The target was a thioredoxin family protein from Actinomycetes. The site engaged by the starting antibody Fv spanned several strands and their flanking helices, with exposed hydrophobic side chains lying between a basic patch and an acidic one.

Target sequence: MVQVLVLYFASCPNWPEAGRRVRHALDQVGHPETAVTFVPVETDAEAAALGLRGSPTITVDGEDLFPAVLPPAGLSCRIYPTTSGPAGVPDLPDLIAALRERARR

Starting Fv: VH: QVQLVQSGAEVKKPGASVKVSCKASGYTSTWIIIHWVRQAPGQGLEWMGETDDELDQTTYNEKFKGKATMTRDTSTSTAYMELSSLRSEDTAVYYCTIEGVLKAWLAYWGQGTLVTVSS VL: DIVMTQTPLSLSVTPGQPASISCRSSQSFSNPVALLFIEWYLQKPGQSPKLLIYKLSKRASGVPDRFSGSGSGTGFTLKISRVEAEDVGVYYCFQGFTQPPTFGGGTKLEIK

Folding the sequences together gives this model.
């Protein structure tokens, strides 16, 4: 079973939209039964131990979905590069592409 | 104060169905996930599934797929679980639970609904 | 499914004495996120279960500090430093990380 997590720090505002987009992307790539699980991270020690590299962090089977641009672990708001500039959440097309690439493994 | 109030006990014959309700109150602005747990008489606890209305996401324990159907009515803050094709082994207390503000699994529990299936 | 095996199945404790309940998972939780999903519940006679411990070791609101949780790998422990009469009931461990979430079989605590 594929495990999809959205690790988040509650003070960063983008985790709800990240969850919605990840759900949407999973449905589009043919995984409607794969759950999106939210994981609250509350301390810097937890962030380091759990791999929260800014909020939100999206993992598939324990690996960051966007490994090429990993910020340091921490309770900060994560910035994702997108075609329309920096954003707090990956664009839906990038999520779909990343999930499809992960599924080919 | 989060409260979960479930519908009353039910007695059913084999082959029937039952729909258990769970009304949640005390939540105003939190993203909530409703879970269902069963406890057969004299036995332990068994997770059945969960609903997340924000994601339109329902996740079933594979054991209960086809037996249970979990839905929500957000306008009344009520979750439902329907059990179909009842058999005697479906006799149990069924609990609804909510993930709390502290993001603890199964933090708040309803009082339970006894469903008895007998000929 | 991950099987959570509790020992002992029951114990009788003299009030004021410590108690320890063990829970062992059938698989190791190598991902440290899994520890955030280790929990303990108490079901007092005639009541719904209530959360005691979440995130492996954090006490739920209103839970006395005589309760503590710990563990790693496959082994998890709930300790009660001094058992009181109100602690009677069935204790369940729980893992919520690996689908489906699973409870331990329960440990009945009684007063001698």
């Amino acid at each position: 079973m594929v495990q999809v997590l959205v690790l988040y720090f509650a003070s960063c505002p983008n985790w709800p939209e990240a969850g919605r987009r990840v759900r949407h992307a999973l449905d589009q790539v043919g995984h409607p039964e794969t759950a999106v699980t939210f994981v609250p991270v509350e301390t810097d020690a937890e962030a380091a131990a759990l791999g929260l590299r800014g909020s939100p962090t999206i993992t598939v089977d324990g690996e960051d979905l966007f490994p090429a641009v990993l910020p340091p672990a921490g309770l900060s708001c994560r910035i994702y590069p997108t075609t329309s500039g920096p954003a707090g959440v990956p664009d839906l097309p990038d999520l779909i592409a990343a999930l499809r690439e992960r599924a080919r493994r | 104060q989060v409260q979960l109030v479930q519908s009353g006990a039910e007695v059913k014959k084999p082959g029937a169905s039952v729909k258990v309700s769970c009304k949640a109150s005390g939540y105003t602005s939190t993203w909530i996930i409703i879970h269902w747990v069963r406890q057969a008489p004299g036995q332990g606890l068994e997770w059945m599934g969960e609903t997340d209305d924000e994601l339109d996401q329902t996740t079933y324990n594979e054991k209960f797929k086809g037996k249970a159907t979990m839905t929500r009515d957000t306008s009344t803050s009520t979750a439902y679980m329907e059990l179909s094709s009842l058999r005697s082994e479906d006799t149990a207390v069924y609990y609804c639970t909510i993930e709390g503000v502290l993001k603890a699994w199964l933090a708040y529990w309803g009082q339970g609904t006894l469903v008895t299936v007998s000929s | 499914d991950i099987v959570m095996t509790q020992t002992p199945l029951s114990l009788s404790v003299t009030p004021g004495q410590p108690a320890s309940i063990s829970c062992r998972s059938s698989q190791s939780f190598s991902n440290p996120v899994a520890l955030l999903f280790i929990e303990w519940y108490l079901q007092k006679p005639g009541q719904s279960p209530k959360l005691l411990i979440y995130k492996l070791s954090k006490r739920a609101s209103g839970v006395p500090d005589r309760f503590s949780g710990s563990g790693s790998g496959t082994g998890f422990t709930l300790k009660i430093s001094r058992v009181e009469a109100e602690d009677v009931g069935v204790y369940y461990c729980f893992q919520g990380f690996t689908q489906p979430p699973t409870f331990g079989g329960g440990t009945k605590l009684e007063i001698k």

Every structure and binding outcome described here came from computation, and none from experiment. Binder residues are labelled heavy or light and numbered sequentially along each chain.

In the starting model, heavy W31 rested on target W15, P16 and F38. Heavy E54, L55 and Q57 met the region around target R20, R23 and V36. Light P32, V33, L36 and F37 together covered target L5, T37, V39 and L50, while light K55 formed salt bridges with target E42 and E46, and light F97 engaged target Q3. This design served as the first lead.

## Candidate 1: heavy L55Y

Heavy L55Y likely made a far poorer binder than the current lead. The leucine, in CDR-H2, had nestled between helical target residues G19, R20 and R23 and strand residues V36 and F38. The tyrosine variant could not be placed reliably, so its contacts were unknown. A long, hydroxyl-bearing ring may have fitted this niche badly.

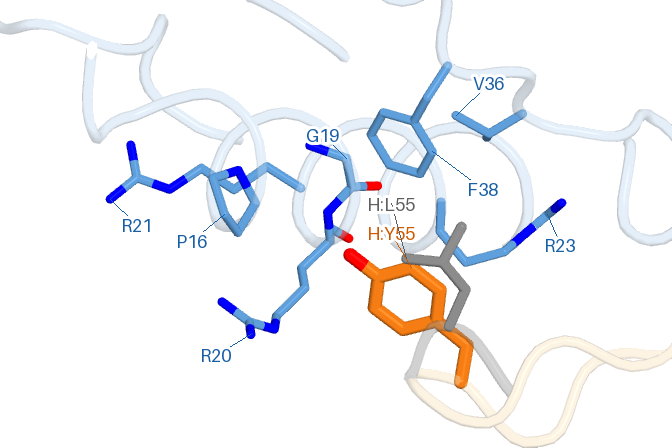
Heavy L55Y, overlaid on the earlier design's pose, near target G19, R20, R23, V36 and F38, with the old side chain gray, the new one orange and target residues blue. Here and below, any dashes link polar atoms that lie close in one sampled model; the text counts only contacts that most of the models share.

## Candidate 2: heavy L55Q, light V33L and F97L

The mutant with heavy L55Q and light V33L and F97L was predicted to bind much less avidly than the current lead. Light V33 had lain against target L5, V39 and L50, and light F97 had touched target Q3 and hydrogen-bonded to it through the backbone. No trustworthy complex emerged. Placing a polar amide in the niche of heavy L55 was a plausible cost, but could not be separated from the light-chain mutations.

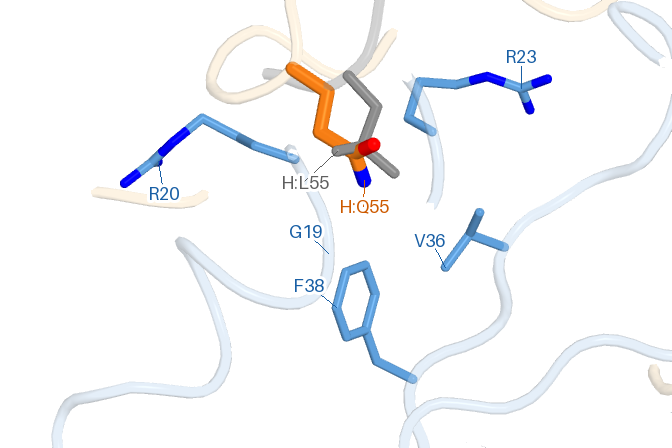
Heavy L55Q with target G19, R20, R23, V36 and F38.

## Candidate 3: heavy E99K, light V33I and L36F

Carrying heavy E99K and light V33I and L36F, the Fv bound better than the current lead in the prediction. In CDR-L1, light F36 kept the leucine's contact with target L50 and also reached E46, suggesting that a broad ring covered this helix more fully. Light I33 retained target L5 and L50 but lost V39. Heavy position 99, in CDR-H3, made no consistent contact with either charge. No single mutation could be credited, and all three passed into the new lead.

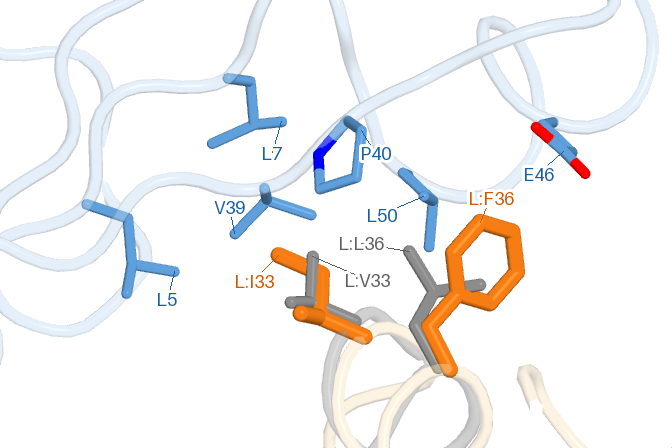
Light V33I and L36F with target L5, L7, V39, E46 and L50.

## Candidate 4: heavy L55P, light F97D

Given heavy L55P and light F97D, the variant was expected to fall far short of the current lead. Its bound arrangement was uncertain. Proline would offer less side chain to target R20, R23, V36 and F38 and could distort CDR-H2, while aspartate in CDR-L3 replaced an aromatic residue that had leaned on target Q3. Either might have contributed.

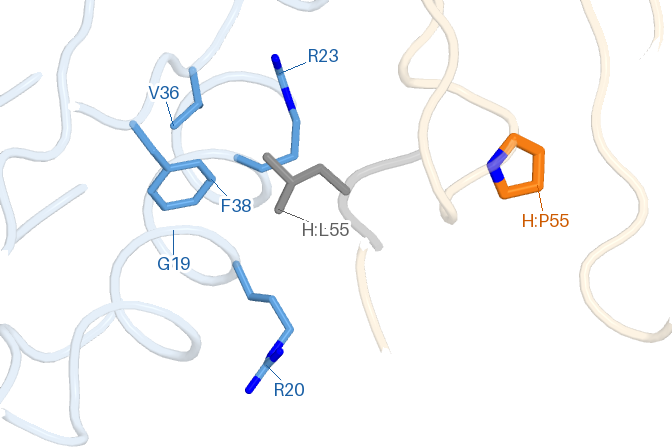
Heavy L55P, overlaid on the earlier design's pose, with target G19, R20, R23, V36 and F38.

## Candidate 5: heavy L55F, Q57T and V101N

Heavy L55F, Q57T and V101N together appeared highly detrimental to predicted binding. In the current lead, heavy Q57 hydrogen-bonded to target R23 and the V36 backbone. Heavy V101, in CDR-H3, contacted target Y8, W15 and F38 and made a backbone hydrogen bond to Y8. The variant gave no dependable model. Threonine may have been too short, asparagine too polar for an aromatic patch, or phenylalanine poorly shaped for the leucine's niche.

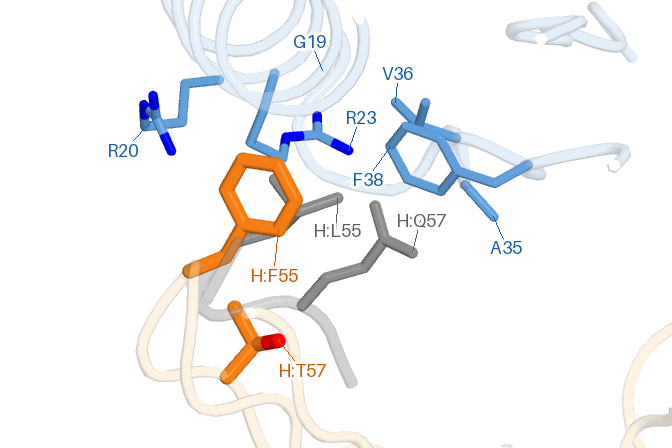
Heavy L55F and Q57T with target R20, R23, A35, V36 and F38.

## Candidate 6: heavy Q57L

Heavy Q57L was predicted to make the Fv hold the target much less tightly than the current lead did. The glutamine had rested on target A35 while hydrogen-bonding to R23 and the V36 backbone. Leucine has similar bulk but no side-chain donor or acceptor. Although the variant could not be positioned with confidence, this single mutation suggested that the polar group mattered.

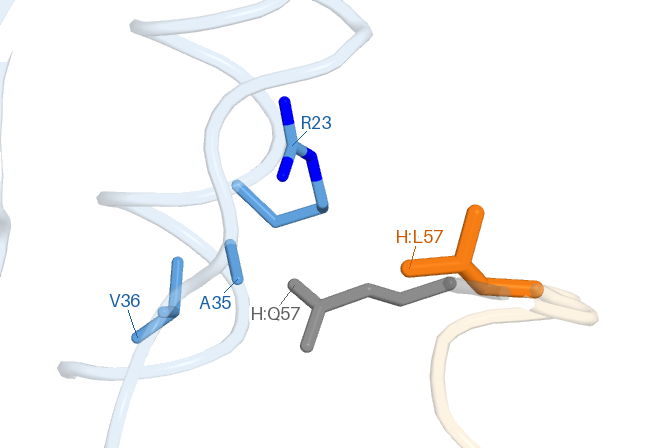
Heavy Q57L with target R23, A35 and V36.

## Candidate 7: heavy D53P and K99Q, light F36L

Heavy D53P and K99Q with light F36L likely gave a much poorer binder than the current lead. Restoring leucine at light 36 kept target L50 but gave up E46. Neither heavy position touched the target steadily before or after, yet heavy L102 lost target W15 and heavy L55 gained G19. Proline may have reshaped CDR-H2, but these modest contact changes did not fully explain so large a decline.

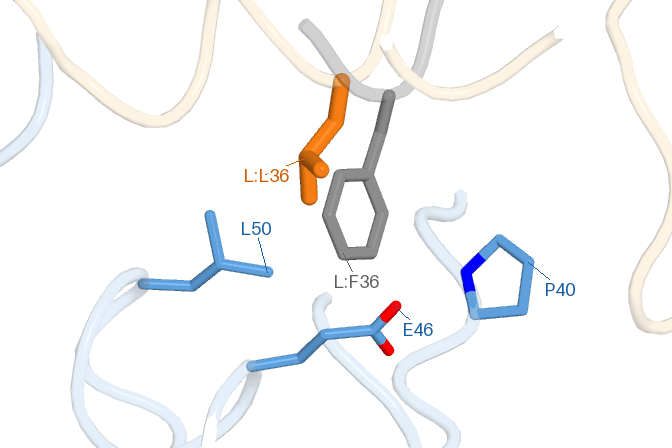
Light F36L with target P40, E46 and L50.

## Candidate 8: heavy E54D, L55Q and L102F

The heavy E54D, L55Q and L102F mutant was expected to bind far less avidly than the current lead. Heavy E54 had formed a salt bridge with target R20, and heavy L102 had lain on target W15. Without a reliable complex, the effects of a shorter acid and a larger ring remained unknown. Heavy L55Q, shared with candidate 2, was again a suspect.

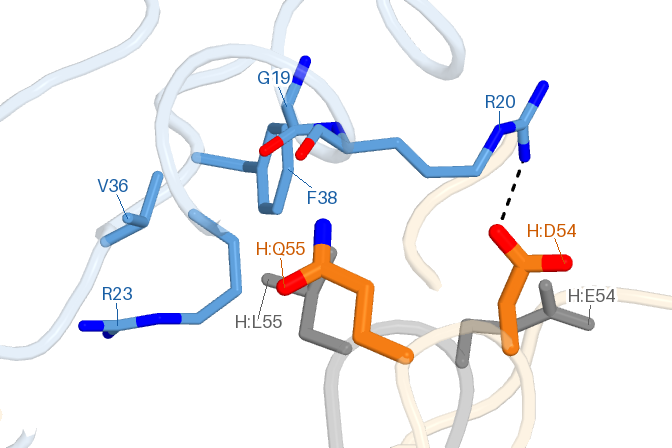
Heavy L55Q and E54D with target G19, R20, R23, V36 and F38.

## Candidate 9: light P32G and F36W

With light P32G and F36W, the Fv was modelled as binding worse than the current lead. Light P32 had only grazed target A49 and L50, and glycine brushed L50 alone. Tryptophan kept target E46 and L50 and added V39 and V41, so wider contact did not ensure a better prediction. Glycine may have loosened CDR-L1, or the indole may have been awkward to accommodate.

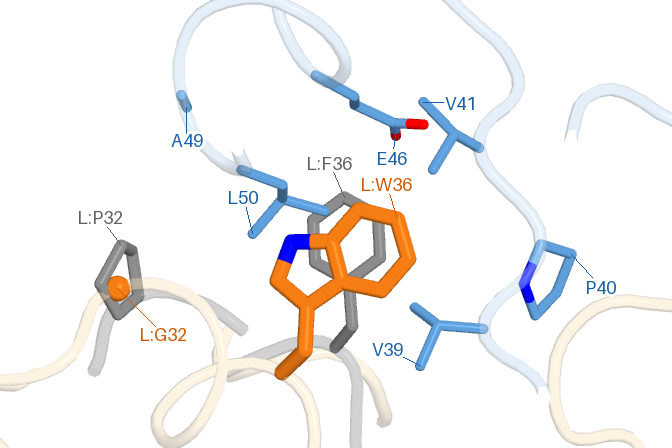
Light F36W and P32G with target V39, V41, E46, A49 and L50.

## Candidate 10: light K55N

Given light K55N, the variant was expected to trail the current lead by a wide margin. This CDR-L2 lysine had paired with target E42 and E46 and hydrogen-bonded to the P40 backbone. No credible binding mode was found for the variant. Short and neutral, asparagine presumably could not complement the acidic patch.

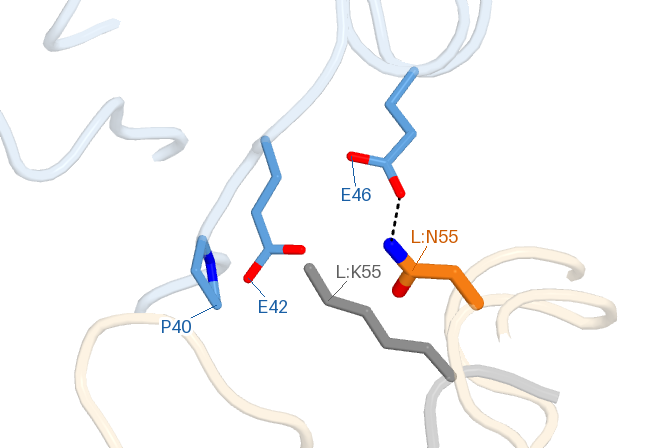
Light K55N with target P40, E42 and E46.

## Candidate 11: heavy D52F

Heavy D52F appeared beneficial to computed binding. The CDR-H2 aspartate had scarcely reached target F38, whereas phenylalanine settled against it. Exchanging a charge for a ring beside an exposed aromatic residue probably improved hydrophobic burial. The gain came even though light K55 lost its hydrogen bond to the target P40 backbone, and this candidate became the current lead.

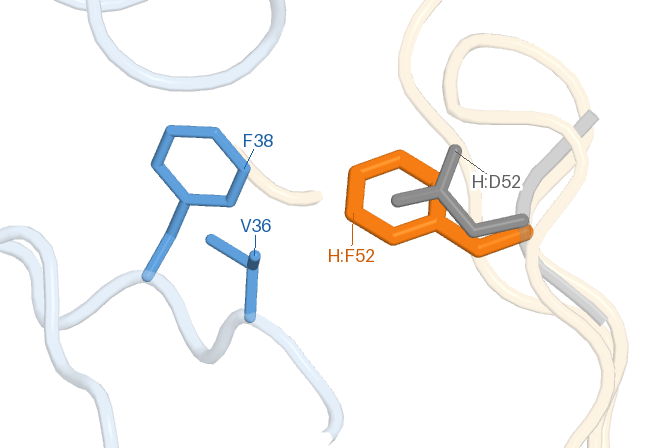
Heavy D52F with target V36 and F38.

## Candidate 12: heavy Q57E and L102P, light I33V

Heavy Q57E and L102P with light I33V left the predicted grip on the target about as before. Heavy E57 preserved the target A35 contact and the hydrogen bond to the V36 backbone, and formed a salt bridge with R23. Heavy P102 kept target W15 but lost both packing and a backbone hydrogen bond with Y8. Light V33 gave up target L7, which isoleucine reached in the current lead. Gains and losses may have cancelled, and the mutations were not retained.

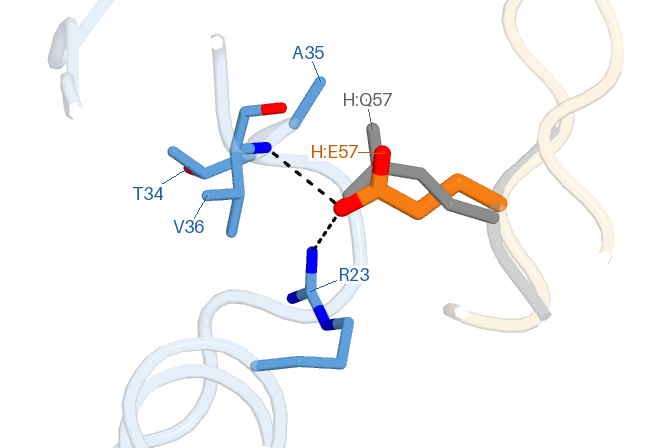
Heavy Q57E with target R23, T34, A35 and V36.

## Candidate 13: heavy W31D

Heavy W31D likely yielded a poorer binder than the current lead. The CDR-H1 tryptophan had spread across target W15, P16, R20 and F38, whereas aspartate made no lasting contact. Heavy L55 picked up target G19, but that apparently did not offset uncovering a largely hydrophobic surface.

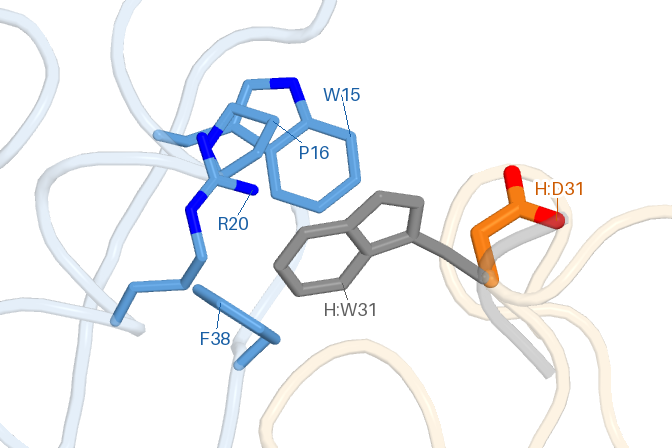
Heavy W31D with target W15, P16, R20 and F38.

## Candidate 14: heavy L55F and W105I

The heavy L55F and W105I mutant was predicted to bind much less avidly than the current lead. Phenylalanine kept the leucine's partners and added target G19, but heavy W31 and V101 both lost target F38. Heavy position 105 had no persistent target contact in either form. The new ring may have crowded its neighbours, or the lost tryptophan may have supported the loops from within.

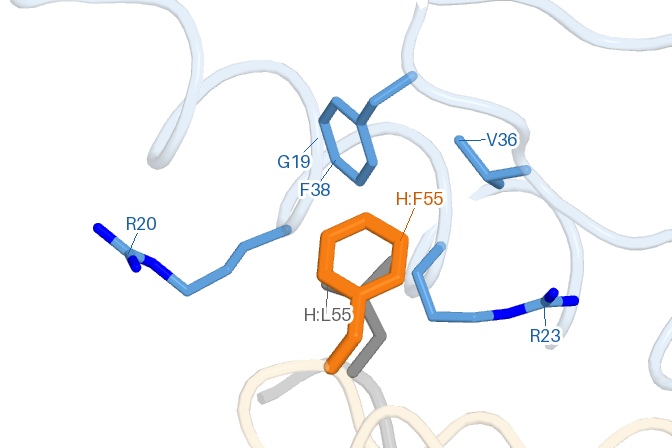
Heavy L55F with target G19, R20, R23, V36 and F38.

## Candidate 15: light F36Y

Carrying light F36Y, the Fv was computed to bind much like the current lead. Both rings lay against target E46 and L50, so the added hydroxyl seemed tolerated without offering an advantage. Phenylalanine was kept.

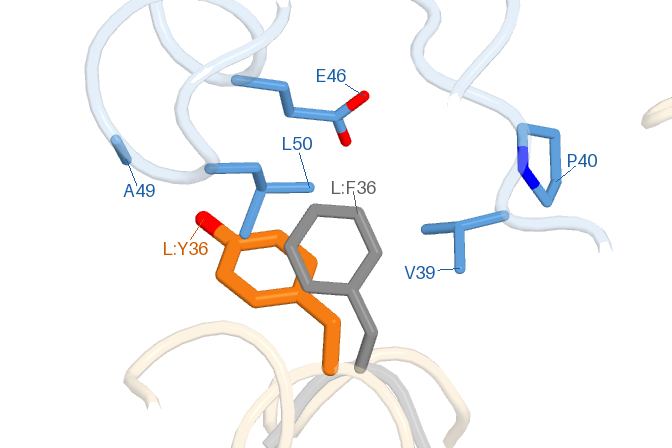
Light F36Y with target V39, P40, E46, A49 and L50.

## Candidate 16: heavy L102R, light S30T

Given heavy L102R and light S30T, the variant was expected to surpass the current lead. Heavy R102 still contacted target Y8 and W15, although the backbone hydrogen bond to Y8 disappeared. Arginine can lay its long chain and cationic head against aromatic rings, which may have suited this patch. Heavy L55 gained target G19, and heavy Q57 added packing against R23. Light position 30 made no steady contact before or after, but an indirect contribution could not be excluded. Both mutations were kept.

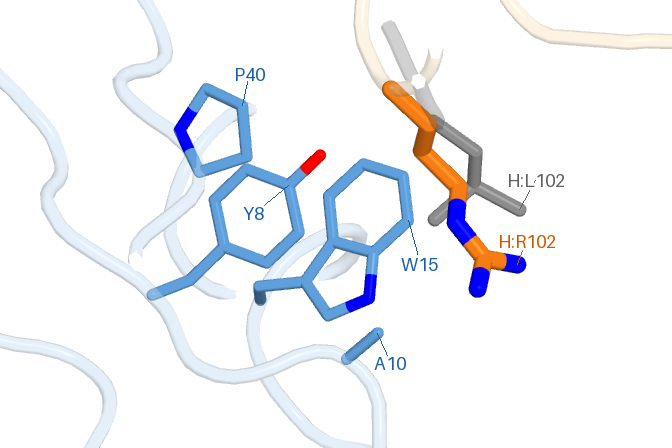
Heavy L102R with target Y8, A10, W15 and P40.

## Final design and target preferences

Candidate 16 was the best design overall, with a confidently modelled interface and far better predicted binding than the start. It carried heavy D52F, E99K and L102R and light S30T, V33I and L36F.

Final Fv: VH: QVQLVQSGAEVKKPGASVKVSCKASGYTSTWIIIHWVRQAPGQGLEWMGETFDELDQTTYNEKFKGKATMTRDTSTSTAYMELSSLRSEDTAVYYCTIKGVRKAWLAYWGQGTLVTVSS VL: DIVMTQTPLSLSVTPGQPASISCRSSQSFTNPIALFFIEWYLQKPGQSPKLLIYKLSKRASGVPDRFSGSGSGTGFTLKISRVEAEDVGVYYCFQGFTQPPTFGGGTKLEIK

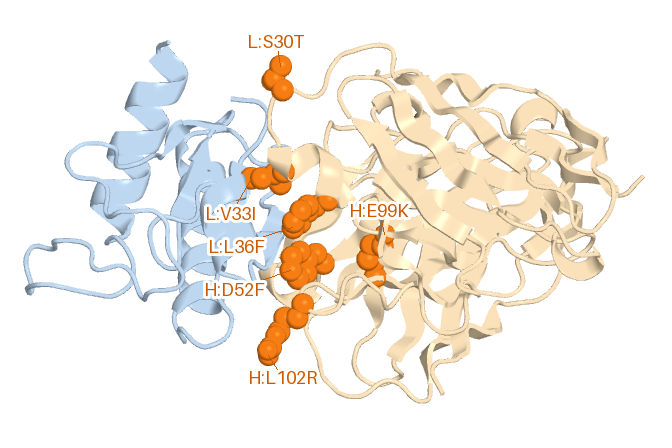
The whole final complex, with the target pale blue, the binder pale orange and side chains that differ from the start as orange spheres.

The predictions favored aromatic cover over target W15 and F38, supplied by tryptophan at heavy 31 and phenylalanine at heavy 52, each supported by a single mutation. Heavy V101 and R102 completed the contacts with target F38, Y8 and W15, though neither was tested alone. On the light chain, the favored designs placed an aliphatic residue at 33 against target L5, V39 and L50, and phenylalanine or tyrosine at 36 against target E46 and L50. Light F37 and F97 retained their starting contacts.

Leucine was preferred at heavy 55, between the target's helix and strand. Every candidate replacing it fared far worse, although only tyrosine was tested in isolation. At the polar edges, the models favored a long hydrogen-bonding side chain at heavy 57, glutamine or possibly glutamate, for target R23 and the V36 backbone, and a positive charge at light 55 for target E46. The final model also paired framework heavy K65 with target E33, an untested contact.

The predictions argued against replacing heavy L55, putting an acid at heavy 31 or 52, making heavy 57 nonpolar, or exchanging light K55 for a short neutral residue. They also gave no reason to enlarge a side chain merely because it would touch more of the target.